Designing a minibinder against a Paenibacillus CheW-like domain

The target is a CheW-like domain-containing protein from Paenibacillus, and the sequence used here may be just one domain of it.

Target sequence: MASADHYIELGIADESYGIKLGSIHEIIRMQEITFVPNHSKPYLKGVMNLRGSIVPIVSLRCRFGMNEITPNPATRIIVVNSDGLLVGLIVDNVQQVIALDDVQAPPERLGHLDGRFIAAIGQKNGKLIGILHMEYILEAG

The site is a largely nonpolar patch of strands and loops next to a helix, with some charged side chains. The binder is a helical protein of 92 residues that meets it mainly through helices 1 and 3.

Starting binder: SEEAKIRLKNYKKAMNDLMIQFLEAAKELQETDDKKLQKKLIKRIRKLTKQANKVIKDIKTMGNFVSVALKLFIFVFKLWMKGTKKMIKKMQ

Backbone model:
């Protein structure tokens, strides 16, 4: 009976994922990012200045070990608040706010995706939704 | 403790403010051909770097209170300070 059972549904490479609605600061279109080239954490693309807050930008495709794509009109940055700090997640698209009827523990492996990035599996109308484990997504190692 | 949470909030704000100032100074340095302005910006960047390193050191003393998001911010800032230091050496 959690009051925070709503999620933003997002797409990456034709798969659906969810982020707890309560952790989302805002969702924006692609903006100019000050890029930081680095070999150790290639998923960390750079930063942007969002109205006085520095926001590191993480590519979820790269974090998941997928090939990058060229941003298009559907590309979004989901700005999450993690412990009072803002971090931007580049996703292929954002679909809708959903309520998940049944949320279960994830399997140890979810295809080729490292299962640690998924905190739970939910289902809506027969569609499986992987709920992101934000702490593992944001881990700098 | 509540005192630790307040101290951490203040360090996060200080780090964000320093990152903004650092990035602005570094961008201006990269964009100018004026040698006098370059000298001034290099001095400012070095001062900002010292201030940033002090805040980062203080944050690290807080151990288990340092979230993964904060560690990511520190990593990004250090990466830019390192890159900017290399740029400054090439100019001199």
């Amino acid at each position: 009976m959690a009051s925070a059972d709503h999620y933003i549904e997002l797409g990456i490479a034709d798969e659906s994922y969810g982020i707890k609605l309560g952790s989302i600061h805002e969702i924006i279109r692609m903006q100019e990012i000050t890029f930081v080239p680095n070999h150790s954490k290639p998923y960390l693309k750079g930063v942007m200045n969002l109205r006085g807050s520095i926001v590191p930008i993480v590519s979820l495709r790269c974090r998941f070990g997928m090939n990058e794509i060229t941003p298009n009109p559907a590309t979004r940055i989901i700005v999450v608040n993690s412990d009072g700090l803002l971090v931007g997640l580049i996703v292929d698209n954002v679909q809708q706010v959903i309520a998940l009827d049944d949320v279960q523990a994830p399997p140890e492996r979810l295809g080729h995706l490292d299962g640690r990035f998924i905190a739970a599996i939910g289902q809506k109308n027969g569609k499986l939704i992987g709920i992101l484990h934000m702490e593992y997504i944001l881990e700098a190692g | 403790s509540e005192e630790a949470k307040i101290r951490l909030k203040n360090y996060k704000k200080a780090m964000n403010d320093l990152m903004i100032q650092f990035l602005e100074a570094a961008k201006e340095l990269q964009e100018t051909d004026d040698k006098k302005l370059q000298k001034k910006l290099i001095k400012r960047i070095r001062k900002l770097t010292k201030q940033a390193n002090k805040v980062i050191k203080d944050i690290k003393t807080m151990g288990n209170f340092v979230s993964v998001a904060l560690k990511l911010f520190i990593f990004v800032f250090k990466l830019w300070m390192k890159g900017t230091k290399k740029m400054i050496k090439k100019m001199q």

All structures are models, and every gain or loss in binding is a computed prediction that no measurement has confirmed. Each round makes one change to the incumbent, meaning the best design so far.

Round 1 tries L70F in helix 3, which is computed to be unfavorable. Both side chains rest on the target's Leu85, so the ring finds no new partner. Meanwhile, binder Ser67 loses its hydrogen bond to target Asp83, and binder Phe73 loses contact with Leu85. The extra bulk probably disturbs its neighbors, and Leu70 stays.

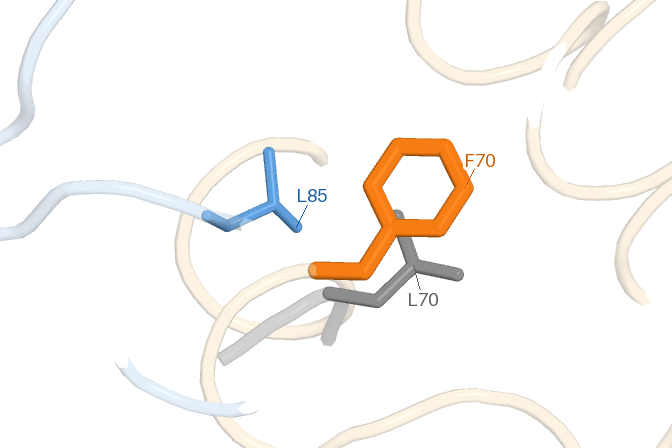
L70F beside target Leu85, with the old side chain in gray, the new one in orange and target residues in blue. In every panel, a dashed line is a polar contact in that particular model; the text follows the consensus of the predictions, so the two can differ.

F73Y, also in helix 3, comes out level with the incumbent in the prediction. Tyrosine keeps the packing on target Ile54, Pro56, Leu85 and Leu86 and adds hydrogen bonds to the backbone of Ile54 and Leu86. Those bonds may only repay the cost of taking a hydroxyl out of water. Phe73 is retained.

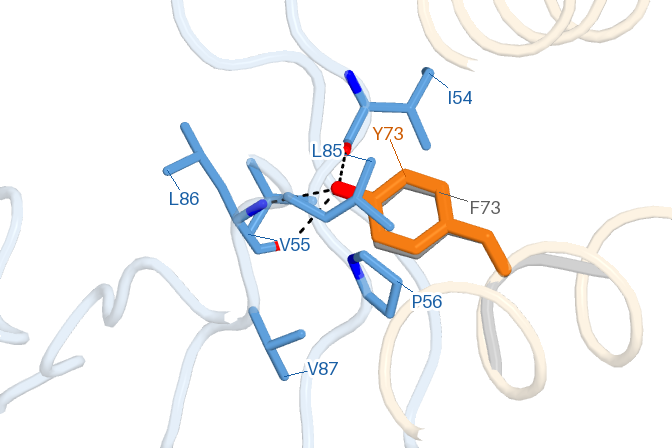
F73Y among target Ile54, Val55, Pro56, Leu85, Leu86 and Val87.

Round 3 puts M19Y into helix 1, and the result is expected to be a much weaker binder. Methionine lies against target Ile54, while tyrosine reaches Val47 as well, so the contacts alone don't explain the drop. One possibility is that the hydroxyl sits in nonpolar surroundings with no bonding partner. The change is dropped.

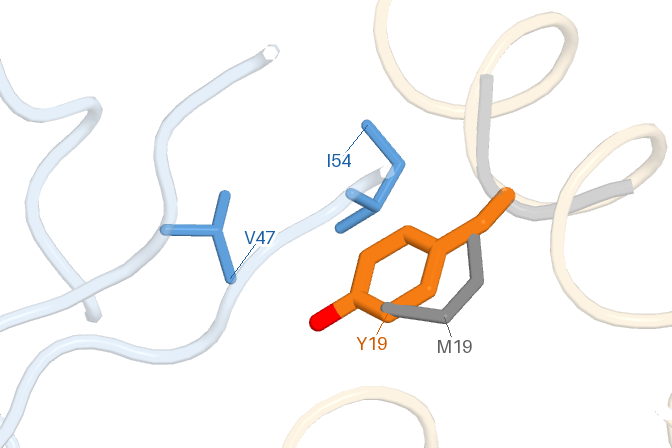
M19Y with target Val47 and Ile54.

With E24K in helix 1, predicted binding is essentially unchanged. Neither side chain holds a steady contact with the target, which probably explains why reversing the charge matters so little. Small contact shifts at binder positions 79 and 80 bring no net benefit, so Glu24 remains.

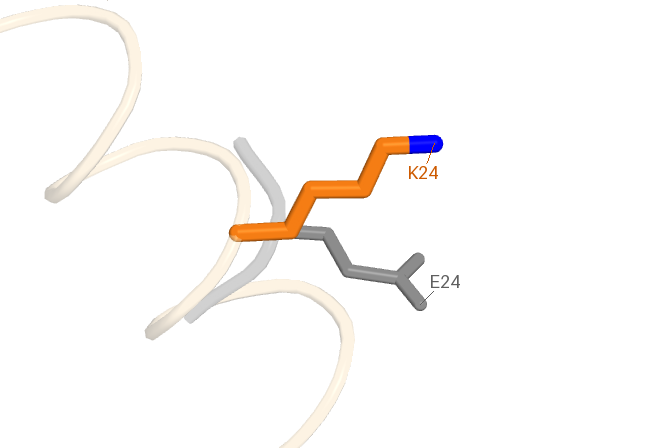
E24K, with no target residue near enough to draw.

N16F, in round 5, is predicted to destabilize the complex severely. The binder's Asn16, on helix 1, hydrogen bonds to the backbone of target Gly52 and Ile54. Phenylalanine cannot do that and leans on target Leu85 instead. Binder Lys12 also loses its hold on Leu85 and the Asp83 backbone, and binder Ile20 leaves Gly52. New nonpolar contact seems a poor trade for those bonds, and Asn16 stays.

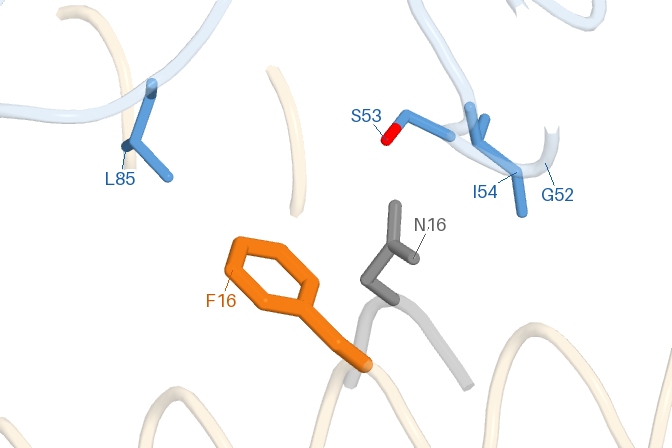
N16F near target Gly52, Ser53, Ile54 and Leu85.

In the loop before helix 3, S67N comes out behind in the prediction. Serine packs against target Asp83 and hydrogen bonds to it. The longer asparagine bonds to target Ser82 instead, through both side chain and backbone, and binder Ala69 loses its contact with that serine. Which partner is bonded appears to matter, and the incumbent keeps Ser67.

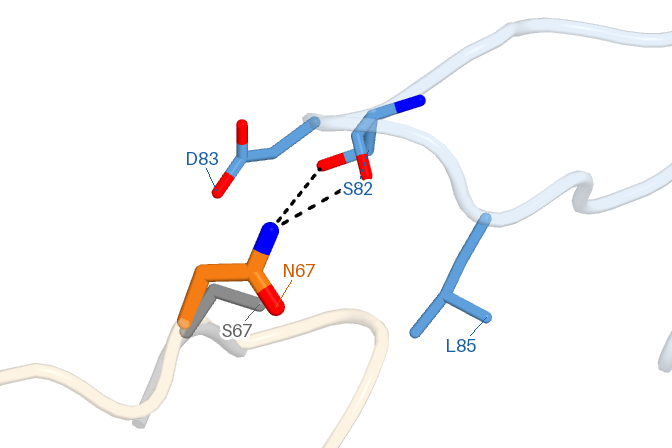
S67N with target Ser82, Asp83 and Leu85.

Round 7 tests M19F, which is predicted to stabilize the complex. The ring keeps methionine's contact with target Ile54 and extends to Val47, a good chemical match for two branched nonpolar side chains. Tyrosine reached the same pair and fared far worse, which points to its hydroxyl as the likely liability. The Phe19 design becomes the incumbent.

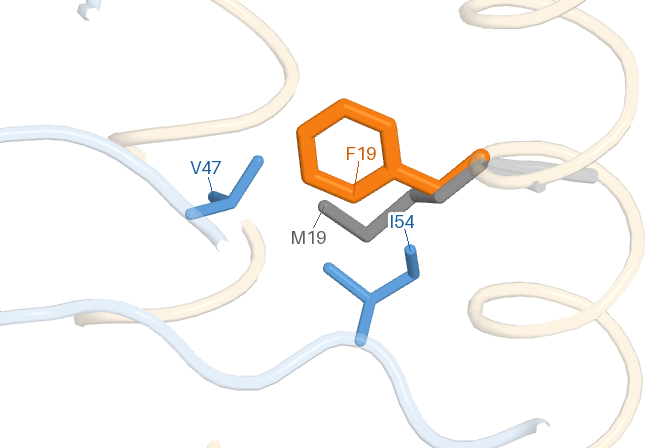
M19F against target Val47 and Ile54.

W80F in helix 3 is computed to be favorable. Tryptophan lies on target Thr34, Val36 and Pro37. Phenylalanine keeps the first two, gives up Pro37 and gains Phe35, Gly46 and Val47. The smaller ring seems to settle further in between loop and strand, where it shares Val47 with binder Phe19. The incumbent now carries both Phe19 and Phe80.

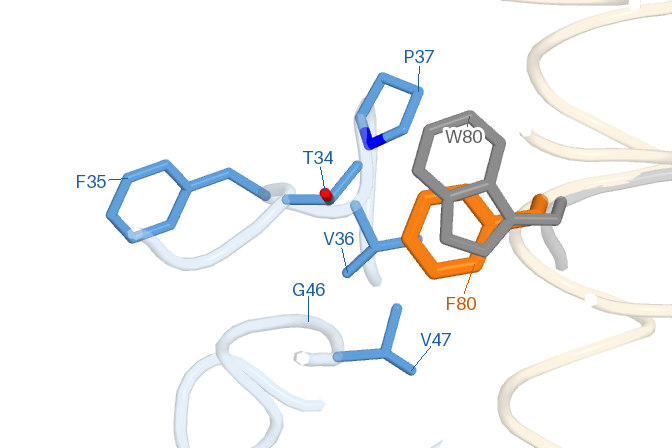
W80F among target Thr34, Phe35, Val36, Pro37, Gly46 and Val47.

For V68K, at the start of helix 3, the prediction shows no real difference. Valine touches target Glu135, Leu138 and Glu139. Lysine keeps Glu135 and forms a salt bridge with Glu139, but no longer touches Leu138. Salt bridges near solvent often pay little, and this one may just offset the lost packing. Val68 is kept.

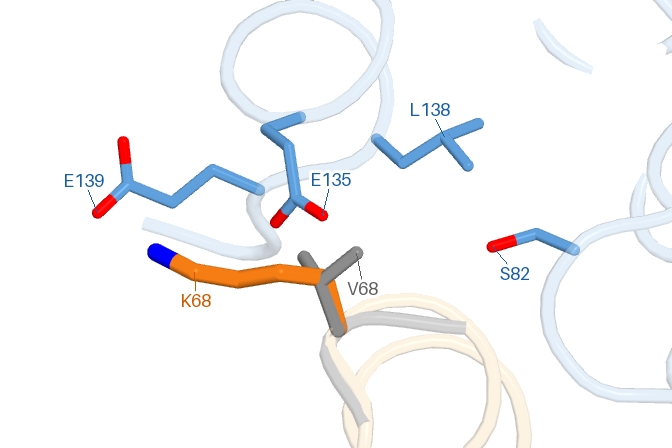
V68K near target Ser82, Glu135, Leu138 and Glu139.

Round 10, N16L, gives what is expected to be a weaker binder. Leucine is close to asparagine in size, but it cannot bond to the backbone of target Gly52 and Ile54, and it only grazes Ile54 and Leu85. Contacts from binder Phe19 to Val47, Ile20 to Gly52 and Phe73 to Ile54 also disappear. The amide may help position this whole region, and it stays.

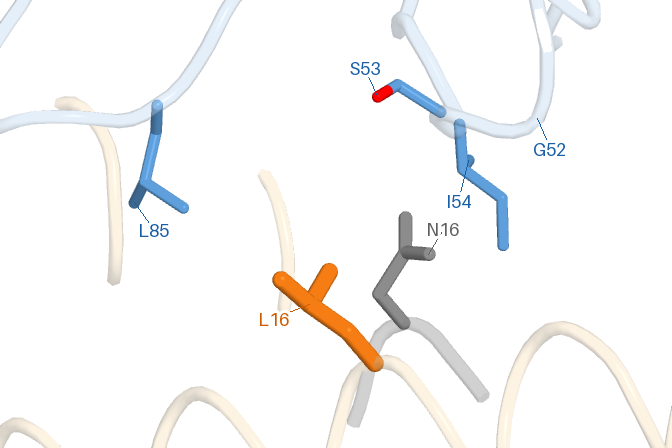
N16L with target Gly52, Ser53, Ile54 and Leu85.

K86R, late in the binder's helix 3, is computed to be neutral. The swap preserves the positive charge, and neither side chain engages the target consistently, so there is little for it to alter. Lys86 remains.

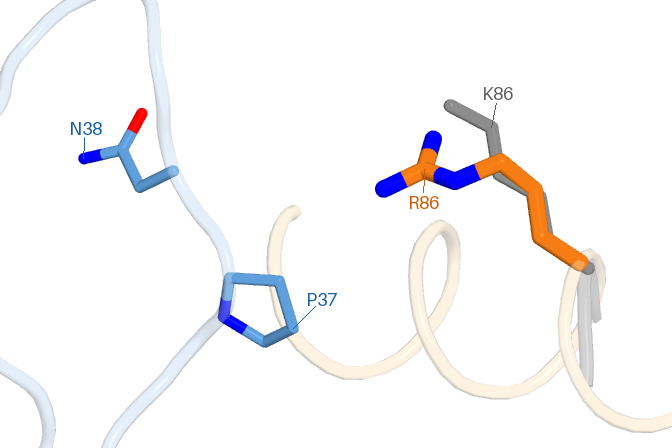
K86R with target Pro37 and Asn38.

Round 12 brings S67Y, which is computed to be unfavorable. Serine's bond to target Asp83 is gone, and tyrosine finds no lasting contact in return. Binder Lys12 also loses both its salt bridge and its backbone hydrogen bond to Asp83, while binder Val68 comes off target Glu135. As with asparagine, a larger residue seems unable to reproduce serine's fit, so the change is discarded.

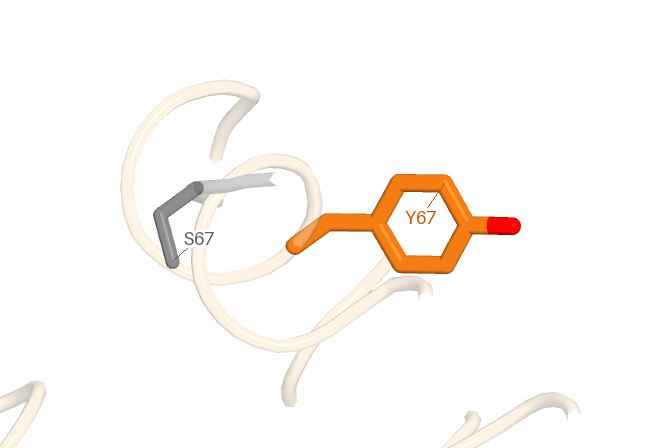
S67Y, with the old binder laid onto the new pose and no target residue close enough to show.

A69S in helix 3 comes out neither ahead nor behind in the prediction. Serine preserves alanine's packing on target Ser82 and Leu85 and adds a hydrogen bond to the Ser82 backbone. As at position 73, the bond may merely compensate for the water that the hydroxyl gives up. Ala69 stays.

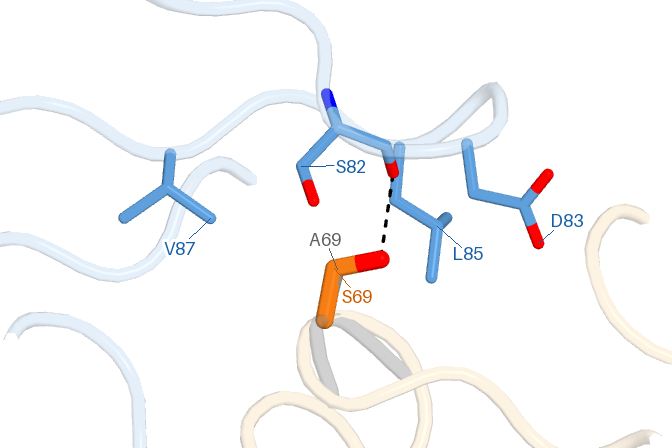
A69S beside target Ser82, Asp83, Leu85 and Val87.

L70V, in round 14, is expected to bind about as well as the incumbent. Valine still reaches target Leu85, just as leucine does. Taken with the phenylalanine result, this suggests that the position accepts a smaller aliphatic side chain more readily than a ring. With nothing gained, Leu70 is retained.

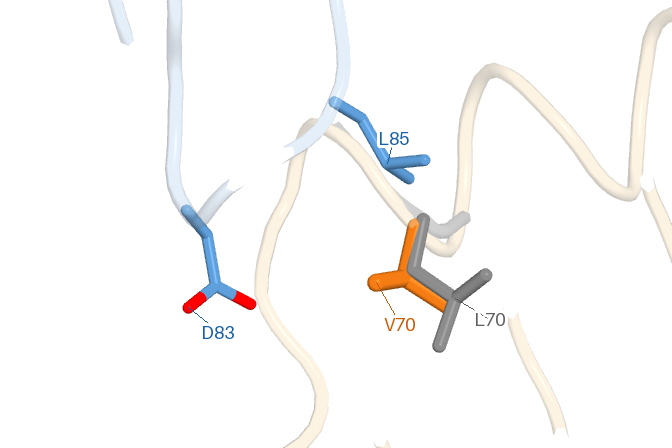
L70V with target Asp83 and Leu85.

L23F in helix 1 falls far behind in the prediction. Leucine only brushes target Thr34, Val47 and Ile54. Phenylalanine packs properly on Thr34, but binder Phe80 then loses target Phe35, Gly46 and Val47, the very contacts it gained over tryptophan. The new ring probably crowds Phe80 out of place, so a light contact need not mean there is room to fill. Leu23 stays.

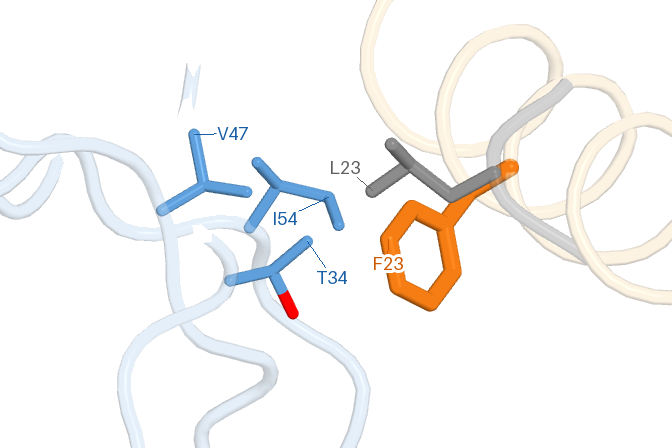
L23F near target Thr34, Val47 and Ile54.

Round 16 makes L72A in helix 3, and it is computed to be strongly unfavorable. Leucine nestles against target Leu44, Val87 and Leu138, whereas alanine makes only glancing contact with Leu138 and Ala140. Binder Phe80 also slips off target Gly46. Shortening the side chain likely leaves a hydrophobic hollow unfilled, and the incumbent keeps Leu72.

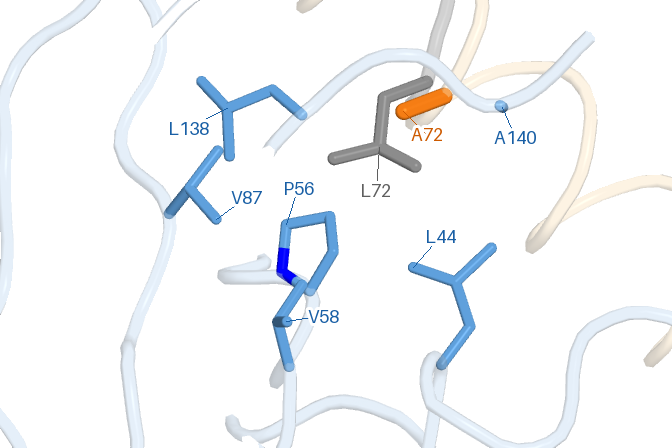
L72A among target Leu44, Pro56, Val58, Val87, Leu138 and Ala140.

F80P is predicted to destabilize the complex by a wide margin. All of the ring's packing on target Thr34, Phe35, Val36, Gly46 and Val47 shrinks to a faint touch on Val36. Proline also lacks the backbone NH that a helix relies on, so distortion of helix 3 may add to the loss. Phe80 remains.

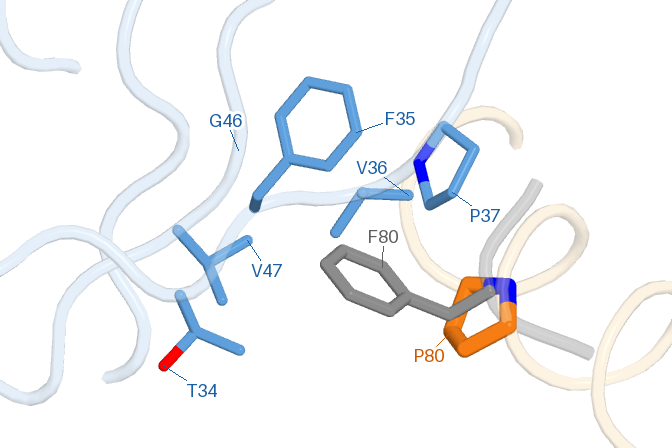
F80P with target Thr34, Phe35, Val36, Pro37, Gly46 and Val47.

N16T, in round 18, comes out behind in the prediction. Threonine is polar, yet it makes neither of the backbone bonds to target Gly52 and Ile54 and hardly reaches Ile54 at all. Binder Ile20 loses Gly52, as it does with every replacement tried here. Polarity alone seems insufficient without asparagine's reach and amide geometry, so Asn16 is kept.

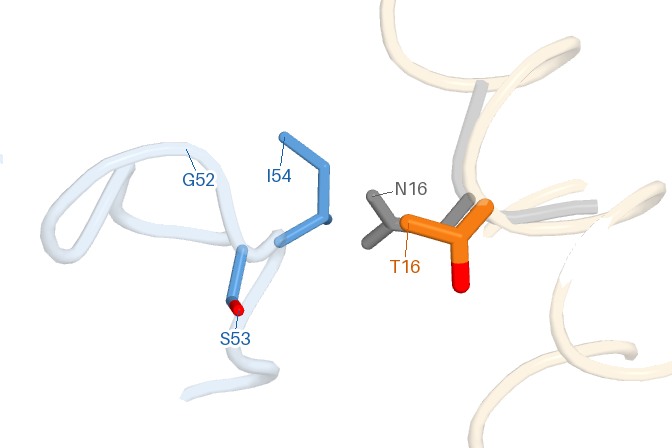
N16T near target Gly52, Ser53 and Ile54.

The best design overall is the starting binder with M19F and W80F. It comes out far ahead of the start in the prediction, and its interface is modelled with confidence.

Final binder: SEEAKIRLKNYKKAMNDLFIQFLEAAKELQETDDKKLQKKLIKRIRKLTKQANKVIKDIKTMGNFVSVALKLFIFVFKLFMKGTKKMIKKMQ

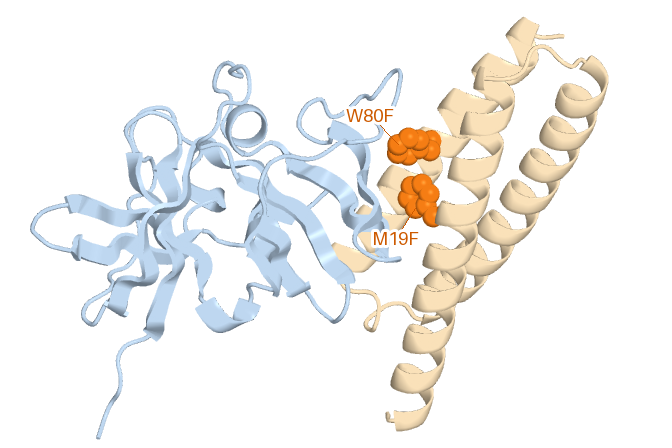
The whole final complex, with the target in pale blue, the binder in pale orange and the side chains that differ from the start as orange spheres.

For this target, the predictions favor a closely fitted nonpolar core. That means phenylalanine at binder position 19 over target Val47 and Ile54, phenylalanine at 80 between the target's Thr34 to Val36 loop and Gly46 and Val47, and leucine at 72 against target Leu44, Val87 and Leu138. Position 73 takes either phenylalanine or tyrosine over target Ile54 and Pro56.

They also favor specific polar anchors: binder Asn16 on the backbone of target Gly52 and Ile54, and binder Ser67 on target Asp83, which binder Lys12 also holds. Positions 24, 68, 69 and 86 tolerate the swaps tried, as does 70 with valine, but extra hydrogen bonds or salt bridges at 68, 69 and 73 bring no predicted gain. The things to avoid are tyrosine at 19, added rings at 23 or 70, alanine at 72, proline at 80, and replacements that cost Asn16 or Ser67 their hydrogen bond partners.